# An antibody Fv against a Bdellovibrionota glutathione S-transferase N-terminal domain-containing protein

Target sequence: MKKLELYFFPQCPYCQIVESALRVTGLENSVTYYDIHDEPHRKEELIKMTGRGTVPCLVIDGKPMHESRDIADWLHKYAKEIAHGGDQVSGN

Starting design, with VH and VL each numbered sequentially: VH: QVQLVQSGAEVKKPGASVKVSCKASGYTFTESAIGWFRQAPGQGLEWIGDIYPGFNKTNYNEIFKGKATMTADTSTNTAYMELSSLRSEDTAVYYCSRNYGGRGFDYWGQGTLVTVSS VL: DIQMTQRPDSLSASVGDRVTMSCKSSQSLYRAMLKKNLLTWYQQKPGQPPKLLIYWASTRRSGVPDRFSGSGSGTDFTFTISSLQPEDIATYYCQNLDFLSKTFGQGTKVEIK

A model of the two together, with the target as the first chain:
Amino acid sequence: MKKLELYFFPQCPYCQIVESALRVTGLENSVTYYDIHDEPHRKEELIKMTGRGTVPCLVIDGKPMHESRDIADWLHKYAKEIAHGGDQVSGN
Amino acid sequence: QVQLVQSGAEVKKPGASVKVSCKASGYTFTESAIGWFRQAPGQGLEWIGDIYPGFNKTNYNEIFKGKATMTADTSTNTAYMELSSLRSEDTAVYYCSRNYGGRGFDYWGQGTLVTVSS
Amino acid sequence: DIQMTQRPDSLSASVGDRVTMSCKSSQSLYRAMLKKNLLTWYQQKPGQPPKLLIYWASTRRSGVPDRFSGSGSGTDFTFTISSLQPEDIATYYCQNLDFLSKTFGQGTKVEIK
């Protein structure tokens, strides 16, 4: 399982696209969420990591991914991968 | 200090349009949503829609789609709401309000009375 | 759109009484990303804009007297005034803060006997 961290803020419309993808894929509870408005130091972390404070940003095993559409596509692909890997583990 | 100042009262005839302004100050305009609401005399609050100025994105209550148009100008920190094809039922006080942090609408404009009379 | 239903439509009570009202949504207001129920309560006095009292179902806004409280989760929510004061005469509204729907309940008018 990959470590997933999402940088967001609640009123961000593009963050909603990622949230919808997390809900549909069943990954909503597999992500650590950082609200950059509620915790300003998280915005500082994001800027240090990526050179910009833009959200949504999904950090996958320490590697940032921007752009809500790319993140949503990645989440759908990842959910399929762990379902197959989960079948392998569960089938044993 | 957060402040939202709306344009003044308007009197319109049926079929006309009205554009209400909401100038924001005391916070970062692009980091919050602006909601638009109305309240007809003696009635409850209706949500018209909201706009996210930092993303130029809008959500409308279905009953106001095609009726209301929301815009924002980030250079002047001003949100706008235009109602078209006015009817007497559109007579109401119109409000703008800020939603920050998903915590609800914490600061409100003073309201703009729009009166539609034949 | 999410439908919001308040009960009662109006009530009348004496100064010092405990007052409660309910708000029910047509779907859950729980948002996992925030771990909060996105339900707000407002007070509105005649001729004034609404005043936000409670957000996230149960969190009092700074400066709101502690006689005002909210509770509940999912679809069922309650607003309470523990000891009604003369200045609490108003209409109280619940509102959902779903991203796509931000509708109000019809309001509960509170009067003093």

The structures and binding effects described here are a computer model's presumably sensible estimates, and none has been measured.

## The light-chain loops

Step 1. What does VL L34F do, placing an aromatic ring in CDR-L1?

Prediction: The mutant is expected to be a stronger binder, and it becomes the parent sequence. VL Leu34 packs against the target's Phe8 and Pro10, whereas the new ring keeps Pro10 and leaves Phe8. Nearby, VL Arg31 reaches target Arg23, and VL Ala32 gains a backbone hydrogen bond to target Glu28 and contact with target Tyr33. VH loses its salt bridge to target Lys43 and its packing on Gln11 and His37. The benefit may therefore reflect a shift of the whole interface as much as the ring itself.

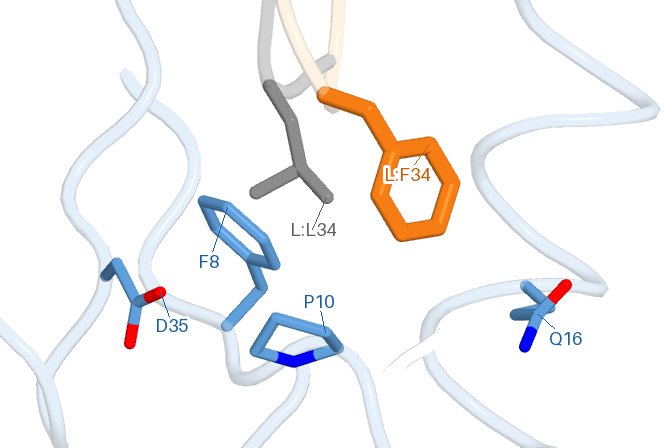
VL L34F near target Phe8, Pro10, Gln16 and Asp35, with the old side chain in gray, the new one in orange and target residues in blue. The close-ups each come from a single predicted structure, whose polar contacts are dashed; only those that persist from model to model count as bonds in the text.

Step 2. How does the design respond to a larger side chain in the same loop, VL A32L?

Prediction: It comes out behind, so alanine stays. Leucine still touches target Glu28 and adds Asn29, but the backbone hydrogen bond to Glu28 and the packing on target Tyr33 disappear, as does VL Arg31's contact with target Arg23. A small residue probably lets the backbone approach this polar target loop closely enough to bond.

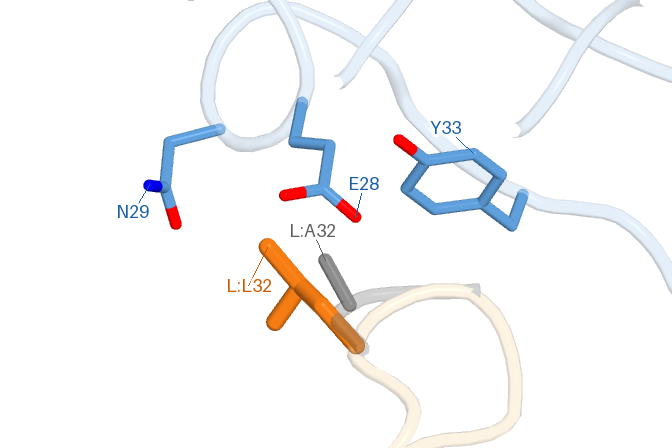
VL A32L beside target Glu28, Asn29 and Tyr33.

Step 3. What happens when CDR-L1 and CDR-L3 change together in VL M33F/F99P/L100A?

Prediction: This is expected to hurt greatly, and all three mutations are dropped. In the parent sequence, VL Met33 lies against target Phe8, Glu19 and Tyr33, VL Phe99 covers target Pro13, Gln16 and Ile17, and VL Leu100 grazes target Ser20. The mutant cannot be placed reliably on the target, so its contacts are unknown. Disturbing both packing sites is a plausible cause, but no single mutation can be blamed.

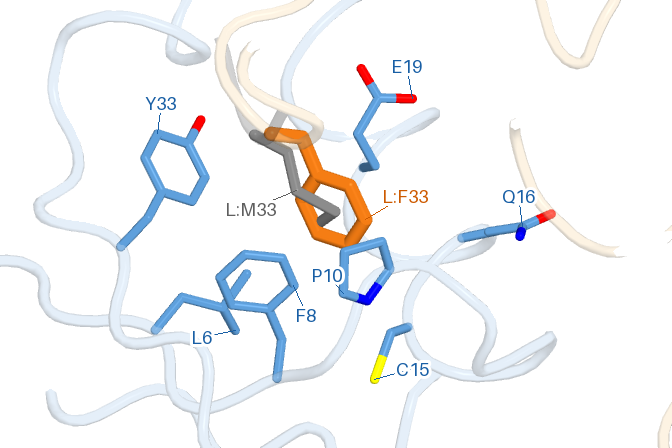
VL M33F with target Leu6, Phe8, Pro10, Cys15, Gln16, Glu19 and Tyr33.

Step 4. What about a small polar residue at one of those sites, VL M33S?

Prediction: Serine is expected to make a much weaker binder, and methionine stays. Serine keeps the same target neighbours, Phe8, Glu19 and Tyr33, and even forms a hydrogen bond to Glu19. That bond presumably cannot replace a long nonpolar side chain buried against aromatic rings.

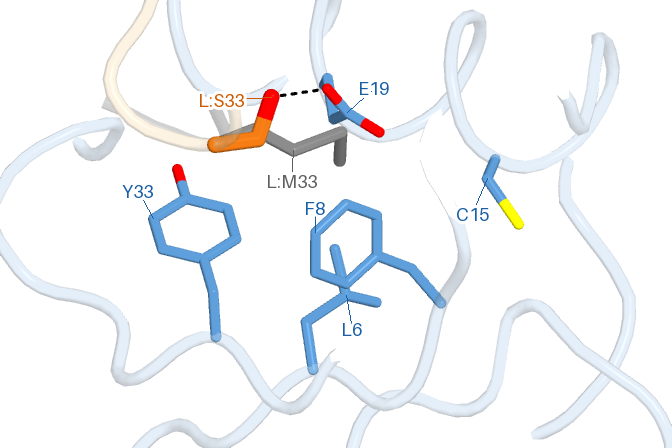
VL M33S among target Leu6, Phe8, Cys15, Glu19 and Tyr33.

## The heavy-chain loops

Step 5. How does VH K57F fare, exchanging a charge for a ring in CDR-H2?

Prediction: It is expected to help, and it joins the parent sequence. Lysine packs on target Pro13 and Tyr14. Phenylalanine keeps both and extends to Ile17 on the same helix. This largely nonpolar patch likely suits a flat hydrophobic ring better than a flexible chain whose charge has no partner there.

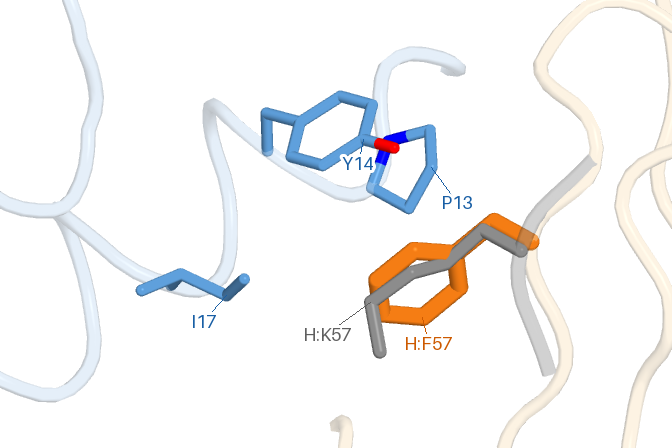
VH K57F against target Pro13, Tyr14 and Ile17.

Step 6. What comes of adding a side chain in CDR-H3 with VH G101M?

Prediction: The design comes out about level, and glycine remains. Glycine only brushes target Pro10 and Gln11, while methionine packs on Gln11. VL Arg31 also forms a salt bridge with target Glu19. These added contacts bring no clear predicted benefit.

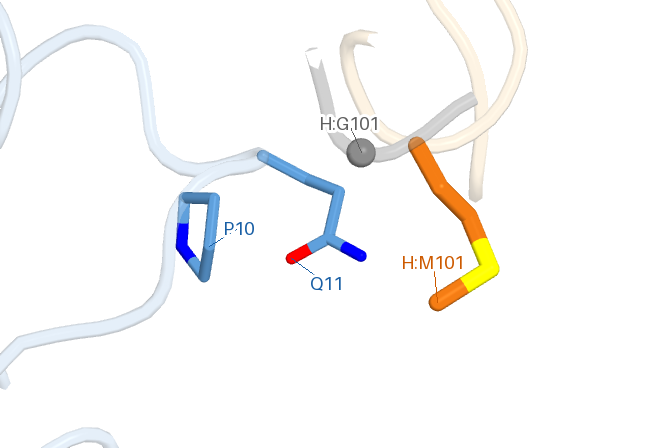
VH G101M near target Pro10 and Gln11.

Step 7. Does removing a hydroxyl from CDR-H1, with VH S32A, matter?

Prediction: No real change in binding is expected, and the parent sequence keeps serine. Neither residue makes lasting contact with the target, which fits the neutral result.

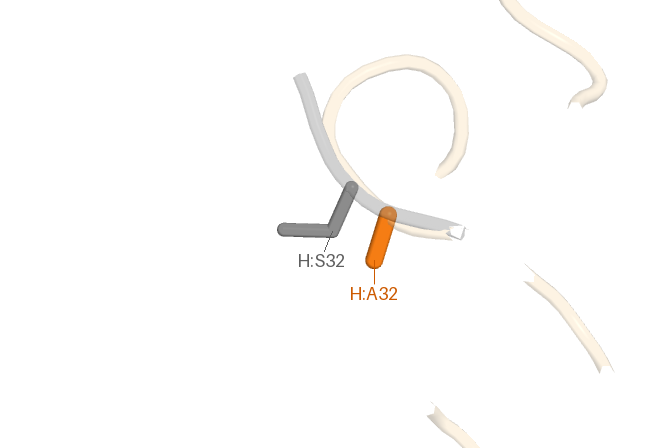
VH S32A, with no target residue close enough to draw.

## The surfaces around target Phe8 and Pro13

Step 8. What does a large aromatic side chain do in VL M33W?

Prediction: Tryptophan comes out far behind and is discarded. It retains methionine's contacts with target Phe8, Glu19 and Tyr33 and adds Cys15 and Gln16, so touching more residues is no guarantee of improvement. With serine also faring badly, the site seems to need a particular size and shape. Methionine can bend to fit, where serine probably leaves a gap and tryptophan crowds the helix.

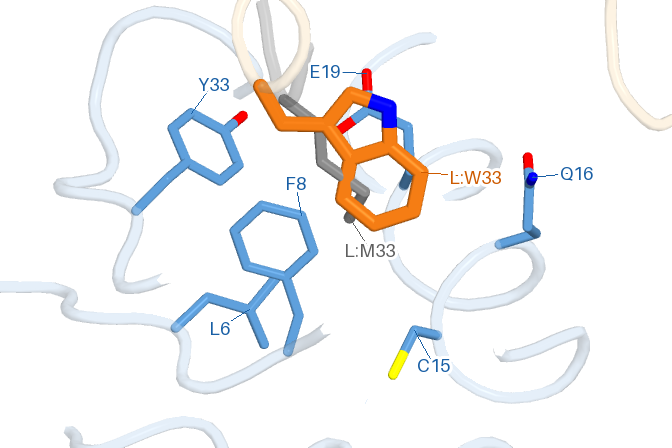
VL M33W among target Leu6, Phe8, Cys15, Gln16, Glu19 and Tyr33.

Step 9. What is the effect of VH F55T/F57L/G101T, spanning CDR-H2 and CDR-H3?

Prediction: The combination is expected to be a weaker binder and is not kept. VH Phe55 spans target Phe9, Cys12, Pro13 and Tyr14, but threonine holds only Tyr14. VH Leu57 keeps the contacts of the ring it replaces, and VH Thr101 packs on target Gln11. In VL, Phe99 gains contact with target Ile17 and Arg31 pairs with target Glu19, although Asp98 comes close to that same negative charge. Lost packing at VH position 55 is a likely contributor, but it is not tested alone.

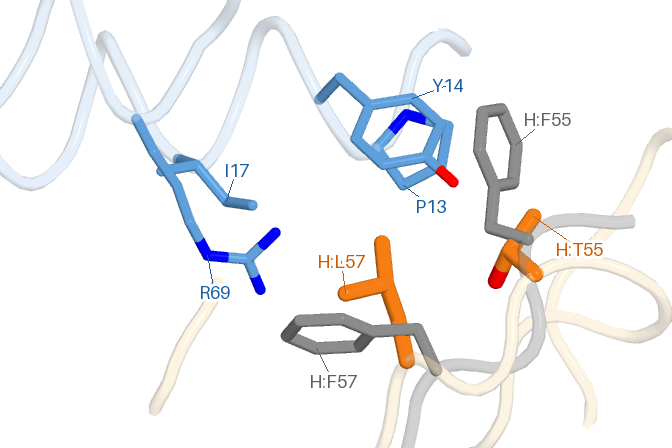
VH F55T/F57L with target Pro13, Tyr14, Ile17 and Arg69, the old binder overlaid on the new pose.

Step 10. How do VH F57K and VL F34Y/F99I work together?

Prediction: They are expected to hurt severely, leaving the parent sequence unchanged. VH Lys57 gives up target Ile17, and VL Ile99 keeps target Gln16 but loses Pro13. VL Tyr34 stays on target Pro10 and hydrogen bonds to its backbone, but loses the contact that Phe34 now makes with Gln16. Elsewhere, VH Tyr52 gains a hydrogen bond to target Gln16, and VL Arg31 a salt bridge to target Glu19. These polar gains apparently fail to offset poorer coverage of the helix. Step 5 suggests that restoring lysine contributes, while the share of each VL mutation is unknown.

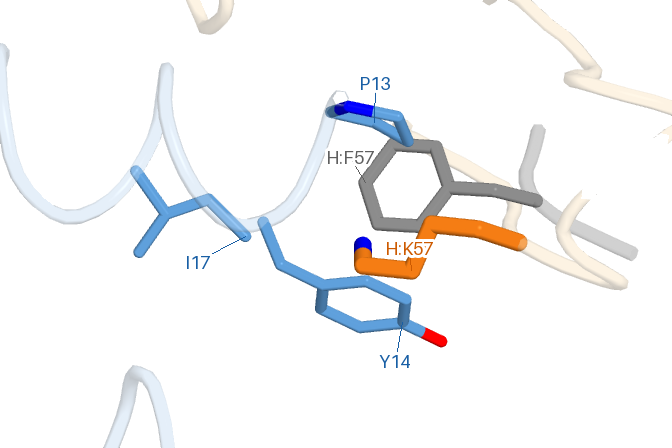
VH F57K beside target Pro13, Tyr14 and Ile17.

## The rim and the target's Pro10 to Tyr14 stretch

Step 11. What does swapping one ring for another in CDR-L1, VL Y30H, achieve?

Prediction: Binding is expected to stay much the same, and tyrosine is retained. Both side chains merely skim target Glu28, so there is probably little to gain or lose.

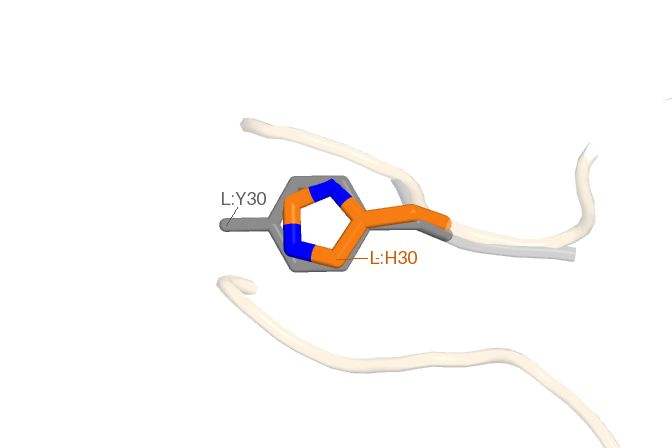
VL Y30H, with no target residue within drawing range.

Step 12. How does a positive charge in CDR-H2, VH Y52R, affect the design?

Prediction: A much weaker binder is expected, so tyrosine stays. Its ring packs on target Pro13, whereas arginine only grazes Pro13 and Gln11 and forms no salt bridge. Aromatic faces often stack well on proline, and losing this modest contact for an unpaired charge may explain the large penalty.

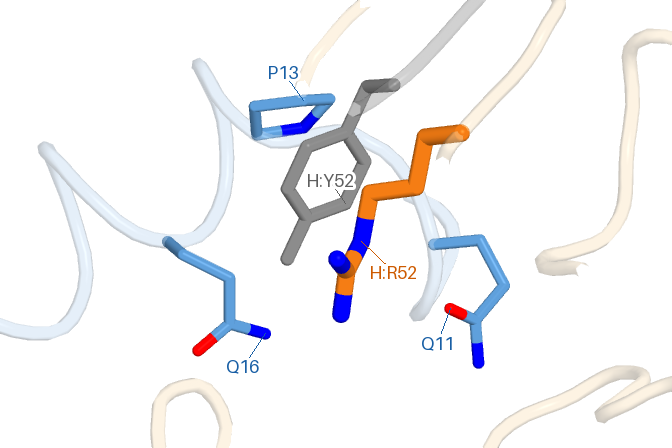
VH Y52R near target Gln11, Pro13 and Gln16.

Step 13. And what of a branched aliphatic residue in CDR-L1, VL Y30I?

Prediction: It comes out roughly even and is not adopted. Isoleucine, like tyrosine and histidine, hardly reaches target Glu28. This position appears to tolerate quite different chemistry.

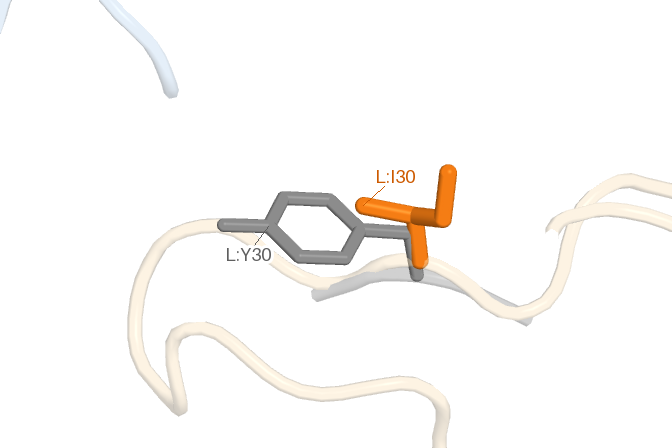
VL Y30I, with no target residue near enough to show.

Step 14. What follows from combining VH S32A/G101M with VL F34L?

Prediction: This design comes out ahead and becomes the parent sequence. VH Ala32 still has no stable target contact, VH Met101 packs on target Gln11, and VH Phe55 now reaches Gln11 too. VL Leu34 keeps target Pro10 and releases Gln16.

Each VH mutation is neutral alone, and the VL mutation reverses the gain-making change of step 1, so none can take the credit by itself. Closer packing around Gln11 may help, but the contacts do not fully explain the result. A residue's value seems to depend on the rest of the sequence.

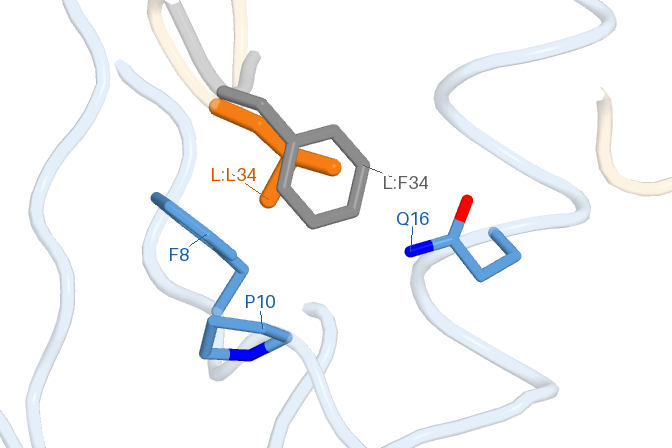
VL F34L with target Phe8, Pro10 and Gln16.

Step 15. What does another aromatic residue in CDR-H2, VH N56Y, bring?

Prediction: It is expected to make little difference, and asparagine stays. Either residue makes only glancing contact with target Tyr14. Although it lies between VH Phe55 and Phe57, this position seems poorly placed to use a ring.

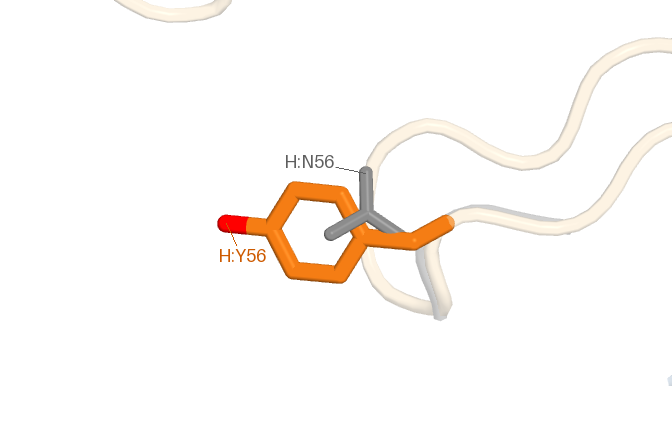
VH N56Y, with no target residue close enough to include.

## What the target wants from a binder

The best design is that of step 14, which carries VH S32A/K57F/G101M and the original VL. It is predicted to be a much stronger binder than the starting design, with a confidently modelled interface.

Final sequence: VH: QVQLVQSGAEVKKPGASVKVSCKASGYTFTEAAIGWFRQAPGQGLEWIGDIYPGFNFTNYNEIFKGKATMTADTSTNTAYMELSSLRSEDTAVYYCSRNYMGRGFDYWGQGTLVTVSS VL: DIQMTQRPDSLSASVGDRVTMSCKSSQSLYRAMLKKNLLTWYQQKPGQPPKLLIYWASTRRSGVPDRFSGSGSGTDFTFTISSLQPEDIATYYCQNLDFLSKTFGQGTKVEIK

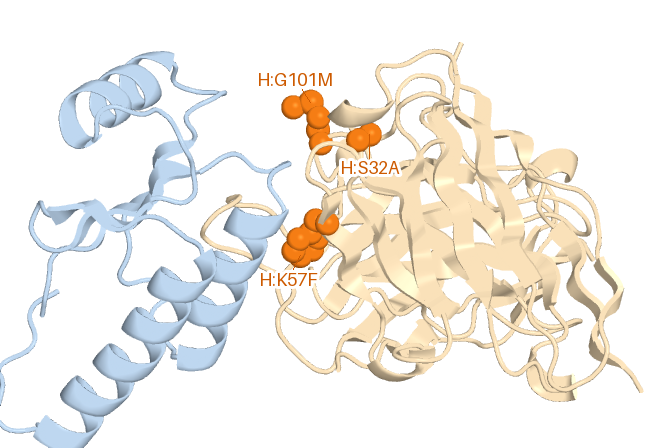
The final complex, with the target in pale blue, the binder in pale orange and side chains that differ from the start as orange spheres.

The predictions favor aromatic packing around target Pro13 and its helix. VH Tyr52 rests on Pro13, VH Phe55 covers Phe9 and Gln11 through Tyr14, VH Phe57 extends to Ile17, and VL Phe99 meets Pro13 and Gln16. Single mutations support the rings at VH 52 and 57, while the evidence for VH 55 and VL 99 comes only from combinations.

In CDR-L1, they favor flexible, nonpolar Met33 against target Phe8, Glu19 and Tyr33, and small Ala32 with its backbone bonded to target Glu28. Leucine or phenylalanine at VL 34 can cover target Pro10, depending on context, and VH Met101 on target Gln11 is favored only in combination. In the final model, target Arg23 takes a hydrogen bond from VL Gln27 and a salt bridge from VL Asp98, though it also sits near the like charge of VL Arg31. The value of those contacts is not tested directly.

The substitutions tried at VL 30, VH 32 and VH 56 matter little on their own. The predictions argue against positive charges at VH 52 and 57, extra bulk at VL 32, a much smaller or larger residue at VL 33, and trading close nonpolar packing for additional polar bonds.